# Side-chain replacements in a nanobody against a PABC domain-containing protein

Target, a PABC domain-containing protein from Mesangiospermae: MDNNNMPLPIGALASNLANTSPEQQRTMLGENLYPLVEKLEVESAAKVTGILLEMDQTEVLHLLASPEALEAKVAEAIDVLRSVAVGGAAEQLASLNLS

Starting nanobody, numbered sequentially: EVQLVESGGGLVQPGGSLRLSCAASGFAFTFGDLSWVRQAPGKGLEWVATIKADRGKMDYVDSVKGRFTISRDNAKKSLYLQMNSLRAEDTAVYYCAKLSNVSKEIDSRGQGTLVTVSS

This is the structural model for those sequences.
Amino acid sequence: MDNNNMPLPIGALASNLANTSPEQQRTMLGENLYPLVEKLEVESAAKVTGILLEMDQTEVLHLLASPEALEAKVAEAIDVLRSVAVGGAAEQLASLNLS
Amino acid sequence: EVQLVESGGGLVQPGGSLRLSCAASGFAFTFGDLSWVRQAPGKGLEWVATIKADRGKMDYVDSVKGRFTISRDNAKKSLYLQMNSLRAEDTAVYYCAKLSNVSKEIDSRGQGTLVTVSS
């Protein structure tokens, strides 16, 4: 029986990844992750997806196959975002002190 | 490898307009927040504008509000800055910047494009 979530064709995804550049691989993984992340975090789904894409490709594929693993990683990413949430680009640039 | 290439700078008179472009590669452009930053001669780096990946929210430094418009085209992996009503104080090298997803620092920036606003 398939999962309640939209099942992902991991075999087809893996095949497509083998023939693409690293940039295209991250883009493809992100396009598959984004709708699942959006169900968990509407306001920052793209940013959270960007954080998750910094993991190894094998770990990202695991997240696509495991709703429970994905939920845990999304919660971790949200905690990271909260730790830098005051940081608009202006605050980051002020801390650079490059006058 | 991340690459950001700015273009569109030049010499323009006060009150004029320029459109800057940034071609990006080497990262998942759609899922990143992107910024323009600038450095005036002899000055430090100043943040100009940010466009977020989520819902395209845009923020600007007060000195450019109403004059500059940041935009992105995810299909072309391009970032833009439309600059209108240019002033002498806008003279600077303008950089396209990718911010770190997990820190407060600039992750990558290009070599910049020079904008000179002079009579």

All structures and outcomes here are computed predictions, plausible but untested by experiment.

## Step 1: Arg55Asn

Problem: What happens when Arg55Asn removes a positive charge from the nanobody's CDR2?

Solution: Predicted affinity is much lower. Arg55 forms a salt bridge with target Glu43, which the shorter, neutral asparagine cannot reproduce, and the variant has no reliable pose.

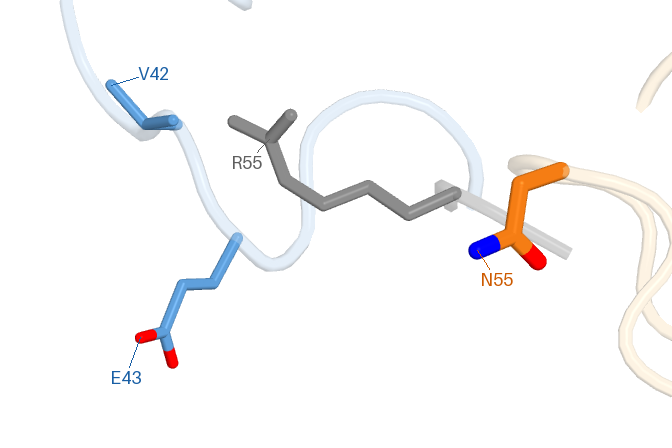
Arg55Asn, with the old side chain gray, the new one orange, and target Val42 and Glu43 blue. Here and below, any dashes link polar atoms that lie close in one sampled model; some don't hold up in repeat predictions, and the text doesn't count them.

## Step 2: Phe31Lys

Problem: How does Phe31Lys, in CDR1, affect the design?

Solution: The calculation strongly disfavors it. The ring rests against target Gly30, Tyr34, Ala46, Thr49 and Leu53, whereas the lysine variant cannot be placed with confidence. This largely nonpolar patch probably offers little compensation for burying a charge.

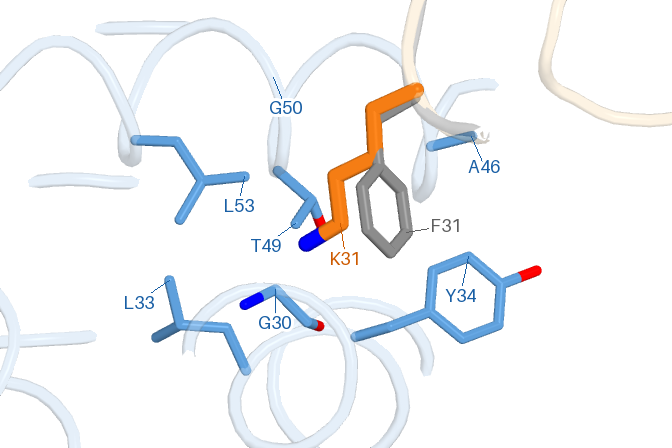
Phe31Lys among target Gly30, Tyr34, Ala46, Thr49 and Leu53.

## Step 3: Asp33Glu

Problem: Asp33Glu lengthens a CDR1 acid by one carbon. Does that matter?

Solution: It is predicted to diminish binding. Asp33 lies against target Lys47 and pairs with its charge. Glutamate keeps the charge, suggesting that reach matters, though there is no dependable pose to show how.

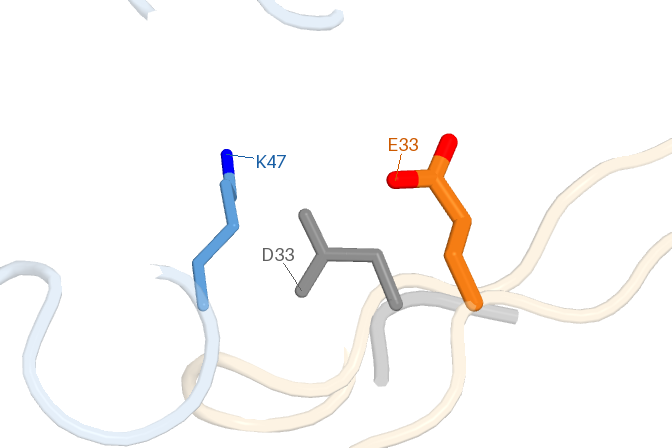
Asp33Glu beside target Lys47.

## Step 4: Asp54Ser

Problem: What does Asp54Ser do in CDR2?

Solution: Predicted affinity falls sharply. Asp54 touches target Ser44 and Ala46 and hydrogen-bonds to the backbone of Ala45, Ala46 and Lys47. These begin a helix, where exposed amide groups suit a carboxylate. Serine's lone hydroxyl probably caps that helix poorly, and the variant's placement is uncertain.

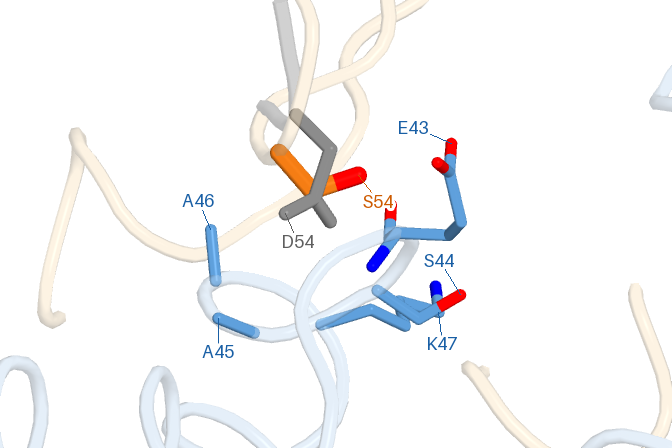
Asp54Ser with target Glu43 through Lys47.

## Step 5: Gly26Tyr

Problem: Gly26Tyr adds a ring to CDR1. How does it fare?

Solution: It is disfavored by the calculation. The Gly26 backbone hydrogen-bonds to target Glu23, while tyrosine yields no trustworthy pose. The loop may need glycine's flexibility or small size.

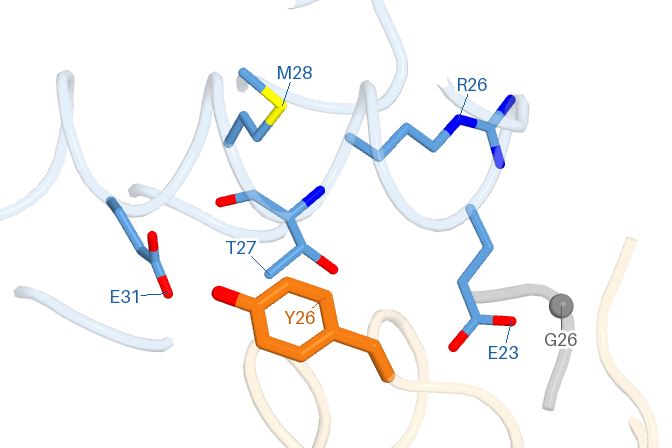
Gly26Tyr near target Glu23, Arg26 and Thr27.

## Step 6: Phe27Lys

Problem: What follows when Phe27Lys trades a CDR1 ring for a charge?

Solution: Binding is predicted to diminish greatly, so the starting design remains the running best. Phe27 only grazes target Glu23, and the variant has no clear pose. Contacts do not explain the loss; perhaps the ring supports its own loop.

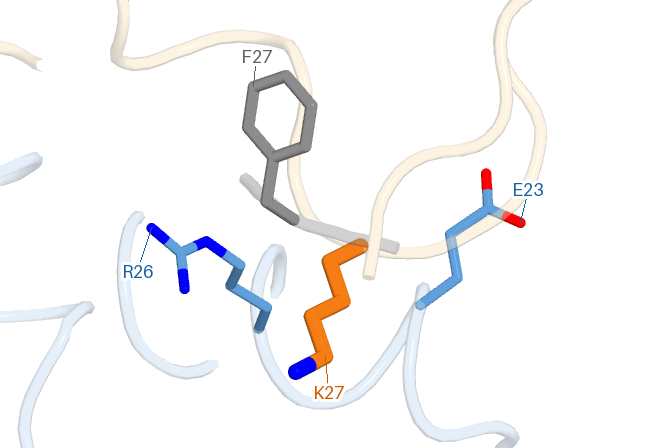
Phe27Lys near target Glu23 and Arg26.

## Step 7: Lys104Asp

Problem: Lys104Asp reverses a charge in CDR3. What is the effect?

Solution: It is predicted to boost binding greatly and joins the running best. Lys104 leans on target Val84 and Gln92, whereas aspartate holds no lasting contact, and some packing against target Lys47, Leu93 and Leu98 disappears. The contacts leave the gain unexplained, though reduced repulsion from target Lys47 is one possibility.

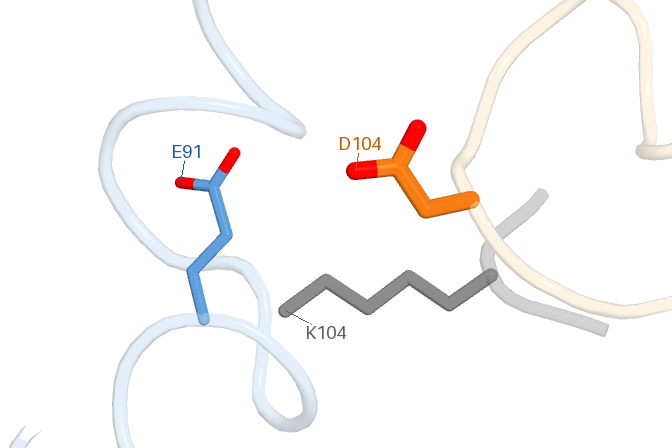
Lys104Asp with target Glu91.

## Step 8: Asp54Gly

Problem: How does the new running best respond to Asp54Gly in CDR2?

Solution: Predicted affinity is far lower. Glycine merely brushes target Ala46, the hydrogen bonds to the helix backbone vanish, and the nanobody shifts. As with serine, losing the carboxylate cap is the likely cause.

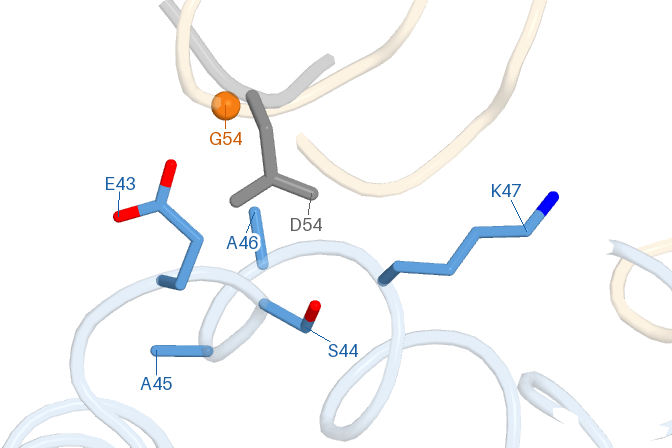
Asp54Gly with target Glu43 through Lys47.

## Step 9: Asp33Glu

Problem: With Asp104 in place, what does Asp33Glu do in CDR1?

Solution: The calculation again disfavors it. Glu33 keeps the salt bridge to target Lys47 and adds packing there, but nanobody Val102 loses touch with target Val80. Accommodating the longer acid may disturb the fit elsewhere.

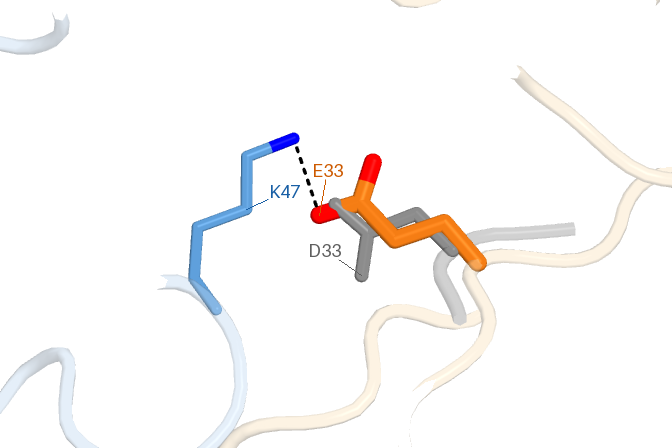
Asp33Glu next to target Lys47.

## Step 10: Thr30Arg

Problem: Thr30Arg puts a long, basic side chain in CDR1. What results?

Solution: Predicted affinity is higher, and the replacement is carried forward. Threonine has no persistent partner, but arginine forms a salt bridge with target Glu31 and lies against target Tyr34. Nanobody Phe31 also gains contact with that glutamate. Greater reach and complementary charge plausibly account for the benefit.

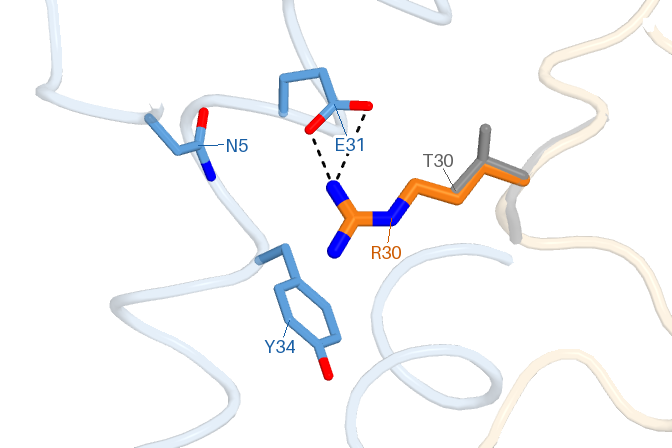
Thr30Arg with target Asn5, Glu31 and Tyr34.

## Step 11: Asp54Phe

Problem: How does an aromatic replacement in CDR2, Asp54Phe, compare?

Solution: It is heavily disfavored by the calculation, and no credible pose emerges. Phenylalanine cannot take over aspartate's hydrogen bonds to the target backbone, and its bulk may crowd the end of the helix.

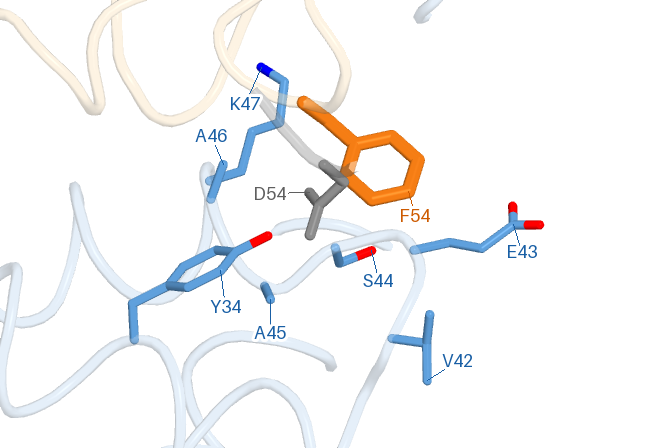
Asp54Phe with target Tyr34 and Val42 through Lys47.

## Step 12: Ala28Tyr

Problem: What comes of enlarging a CDR1 side chain with Ala28Tyr?

Solution: Predicted affinity drops steeply. Tyrosine keeps alanine's contact with target Arg26 and reaches target Leu53, but the nanobody moves. Although CDR3 gains contacts, nanobody Arg30 leaves target Tyr34 and nanobody Phe31 leaves target Glu31. The ring seems to push CDR1 out of its preferred position.

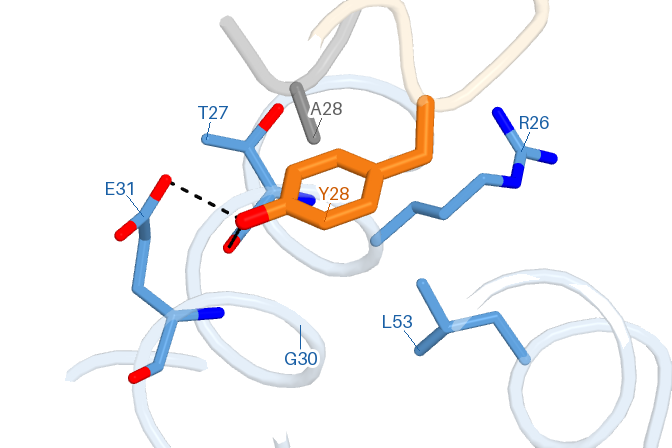
Ala28Tyr with target Arg26, Glu31 and Leu53.

## Step 13: Phe27Ala

Problem: Phe27Ala trims a CDR1 ring to a methyl group. What changes?

Solution: The calculation strongly disfavors it. Where phenylalanine hardly meets the target, Ala27 contacts Arg26 and hydrogen-bonds through its backbone to Glu23. However, the pose changes, separating nanobody Ala28 from target Arg26 and nanobody Arg30 from target Tyr34, and breaking the salt bridge from framework Lys77 to target Glu23. Together with Phe27Lys, this suggests that the ring shapes the loop.

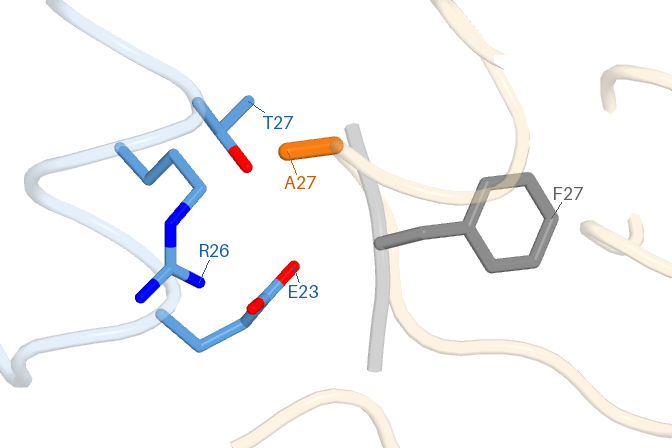
Phe27Ala with target Glu23, Arg26 and Thr27.

## Step 14: Asp54Leu

Problem: Asp54Leu keeps a branched shape in CDR2 without the charge. How does it fare?

Solution: Binding is predicted to diminish markedly, and the pose is unresolved. Leucine offers the target's backbone amides no hydrogen-bond acceptor. Small, polar and bulky substitutes all lose here, pointing to the carboxylate itself.

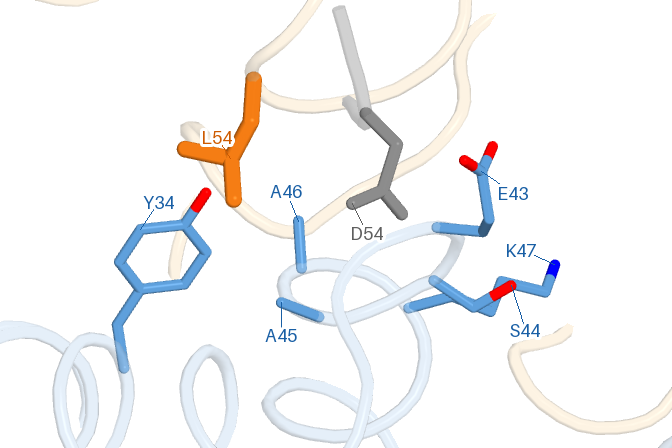
Asp54Leu with target Tyr34 and Glu43 through Lys47.

## Step 15: Ser100Ala

Problem: What is the effect of removing a CDR3 hydroxyl with Ser100Ala?

Solution: Predicted affinity is essentially unchanged, and the running best keeps serine. Either residue hydrogen-bonds to target Lys47 through its own backbone, so the hydroxyl appears dispensable. Nanobody Arg55 loses its salt bridge to target Glu43 at no evident cost, so that bridge alone may not explain step 1.

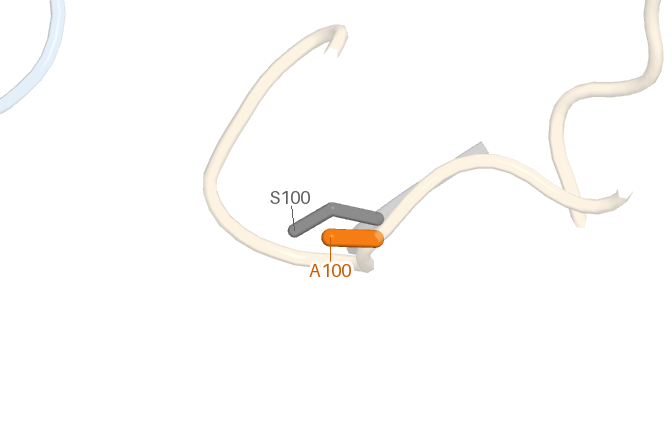
Ser100Ala, with no target residue close enough to draw.

## Step 16: Ala28Glu

Problem: How does adding an acid to CDR1 with Ala28Glu turn out?

Solution: It is disfavored by the calculation. Glutamate still touches target Arg26 and adds packing and a hydrogen bond to target Thr27. Yet nanobody Gly26 loses its bond to target Glu23, and nanobody Arg30 and Phe31 both part from target Glu31. As with tyrosine, a larger residue apparently gains contacts at its neighbors' expense.

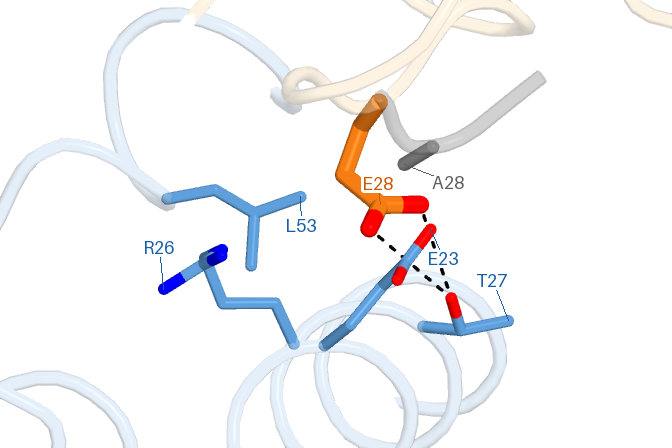
Ala28Glu with target Glu23, Arg26 and Thr27.

## Step 17: Gly32Tyr

Problem: Gly32Tyr gives a CDR1 position a large side chain. What follows?

Solution: It is predicted to boost binding and is kept. Glycine has no stable contact, whereas tyrosine rests on target Gly50 and hydrogen-bonds to its backbone and to target Glu54. The pose adjusts, with nanobody Asn101 giving up those bonds for one to the backbone of target Lys47. Lacking a side chain, target Gly50 probably leaves room for the ring.

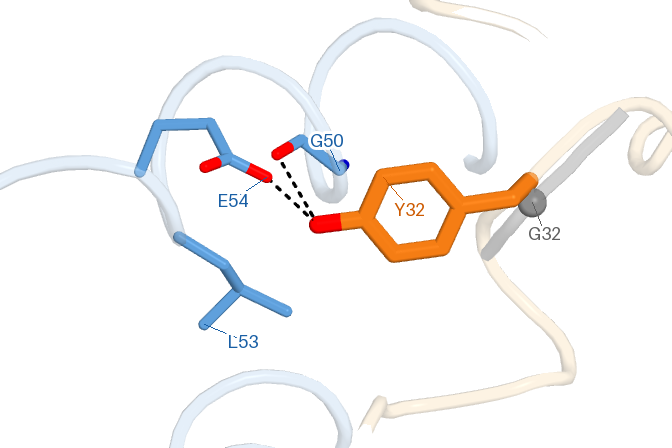
Gly32Tyr with target Gly50, Leu53 and Glu54.

## Step 18: Ile106Gly

Problem: What happens when Ile106Gly removes a CDR3 side chain?

Solution: Predicted affinity is much lower. Neither residue contacts the target consistently, but nanobody Tyr32 loses its packing against target Gly50. Target Lys47 also loses its hydrogen bond with nanobody Asn101 and the salt bridge that Asp104 makes in the running best. Isoleucine may brace CDR3, which glycine would loosen.

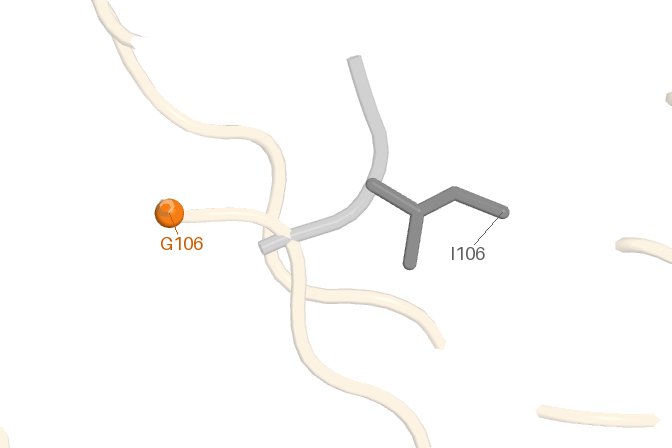
Ile106Gly, with no target residue near enough to show.

## Thr30Arg/Gly32Tyr/Lys104Asp

The best design overall carries Thr30Arg/Gly32Tyr/Lys104Asp. Its predicted affinity is far higher than the starting design's, and its interface is modelled with confidence.

Final sequence: EVQLVESGGGLVQPGGSLRLSCAASGFAFRFYDLSWVRQAPGKGLEWVATIKADRGKMDYVDSVKGRFTISRDNAKKSLYLQMNSLRAEDTAVYYCAKLSNVSDEIDSRGQGTLVTVSS

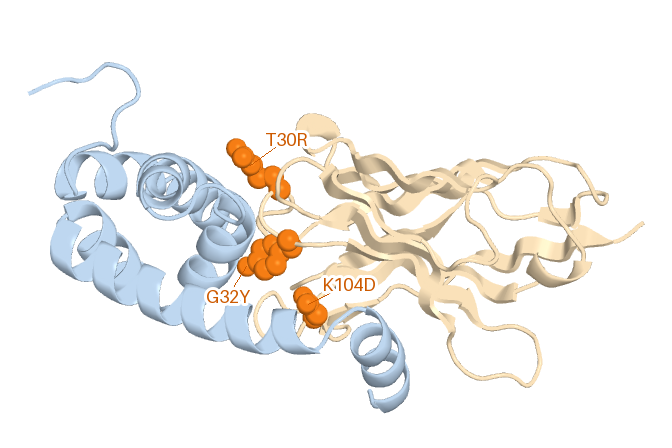
The final complex, with the target pale blue, the nanobody pale orange and the side chains of Thr30Arg/Gly32Tyr/Lys104Asp as orange spheres.

Against this target, the predictions favor a binder with Phe31 on the nonpolar patch, Asp54 capping the helix at target Ala45 to Lys47, and Tyr32 lying over target Gly50 and bonding to target Glu54. Complementary charges surround these: nanobody Arg30 meets target Glu31, nanobody Lys77 meets target Glu23, and the short acids Asp33 and Asp104 meet target Lys47.

The predictions also favor retaining nanobody Phe27, Arg55 and Ile106, despite their having little direct contact in the final complex. They disfavor enlarging the binder's Gly26 or Ala28, putting lysine at position 31, lengthening Asp33 or giving up the carboxylate at position 54.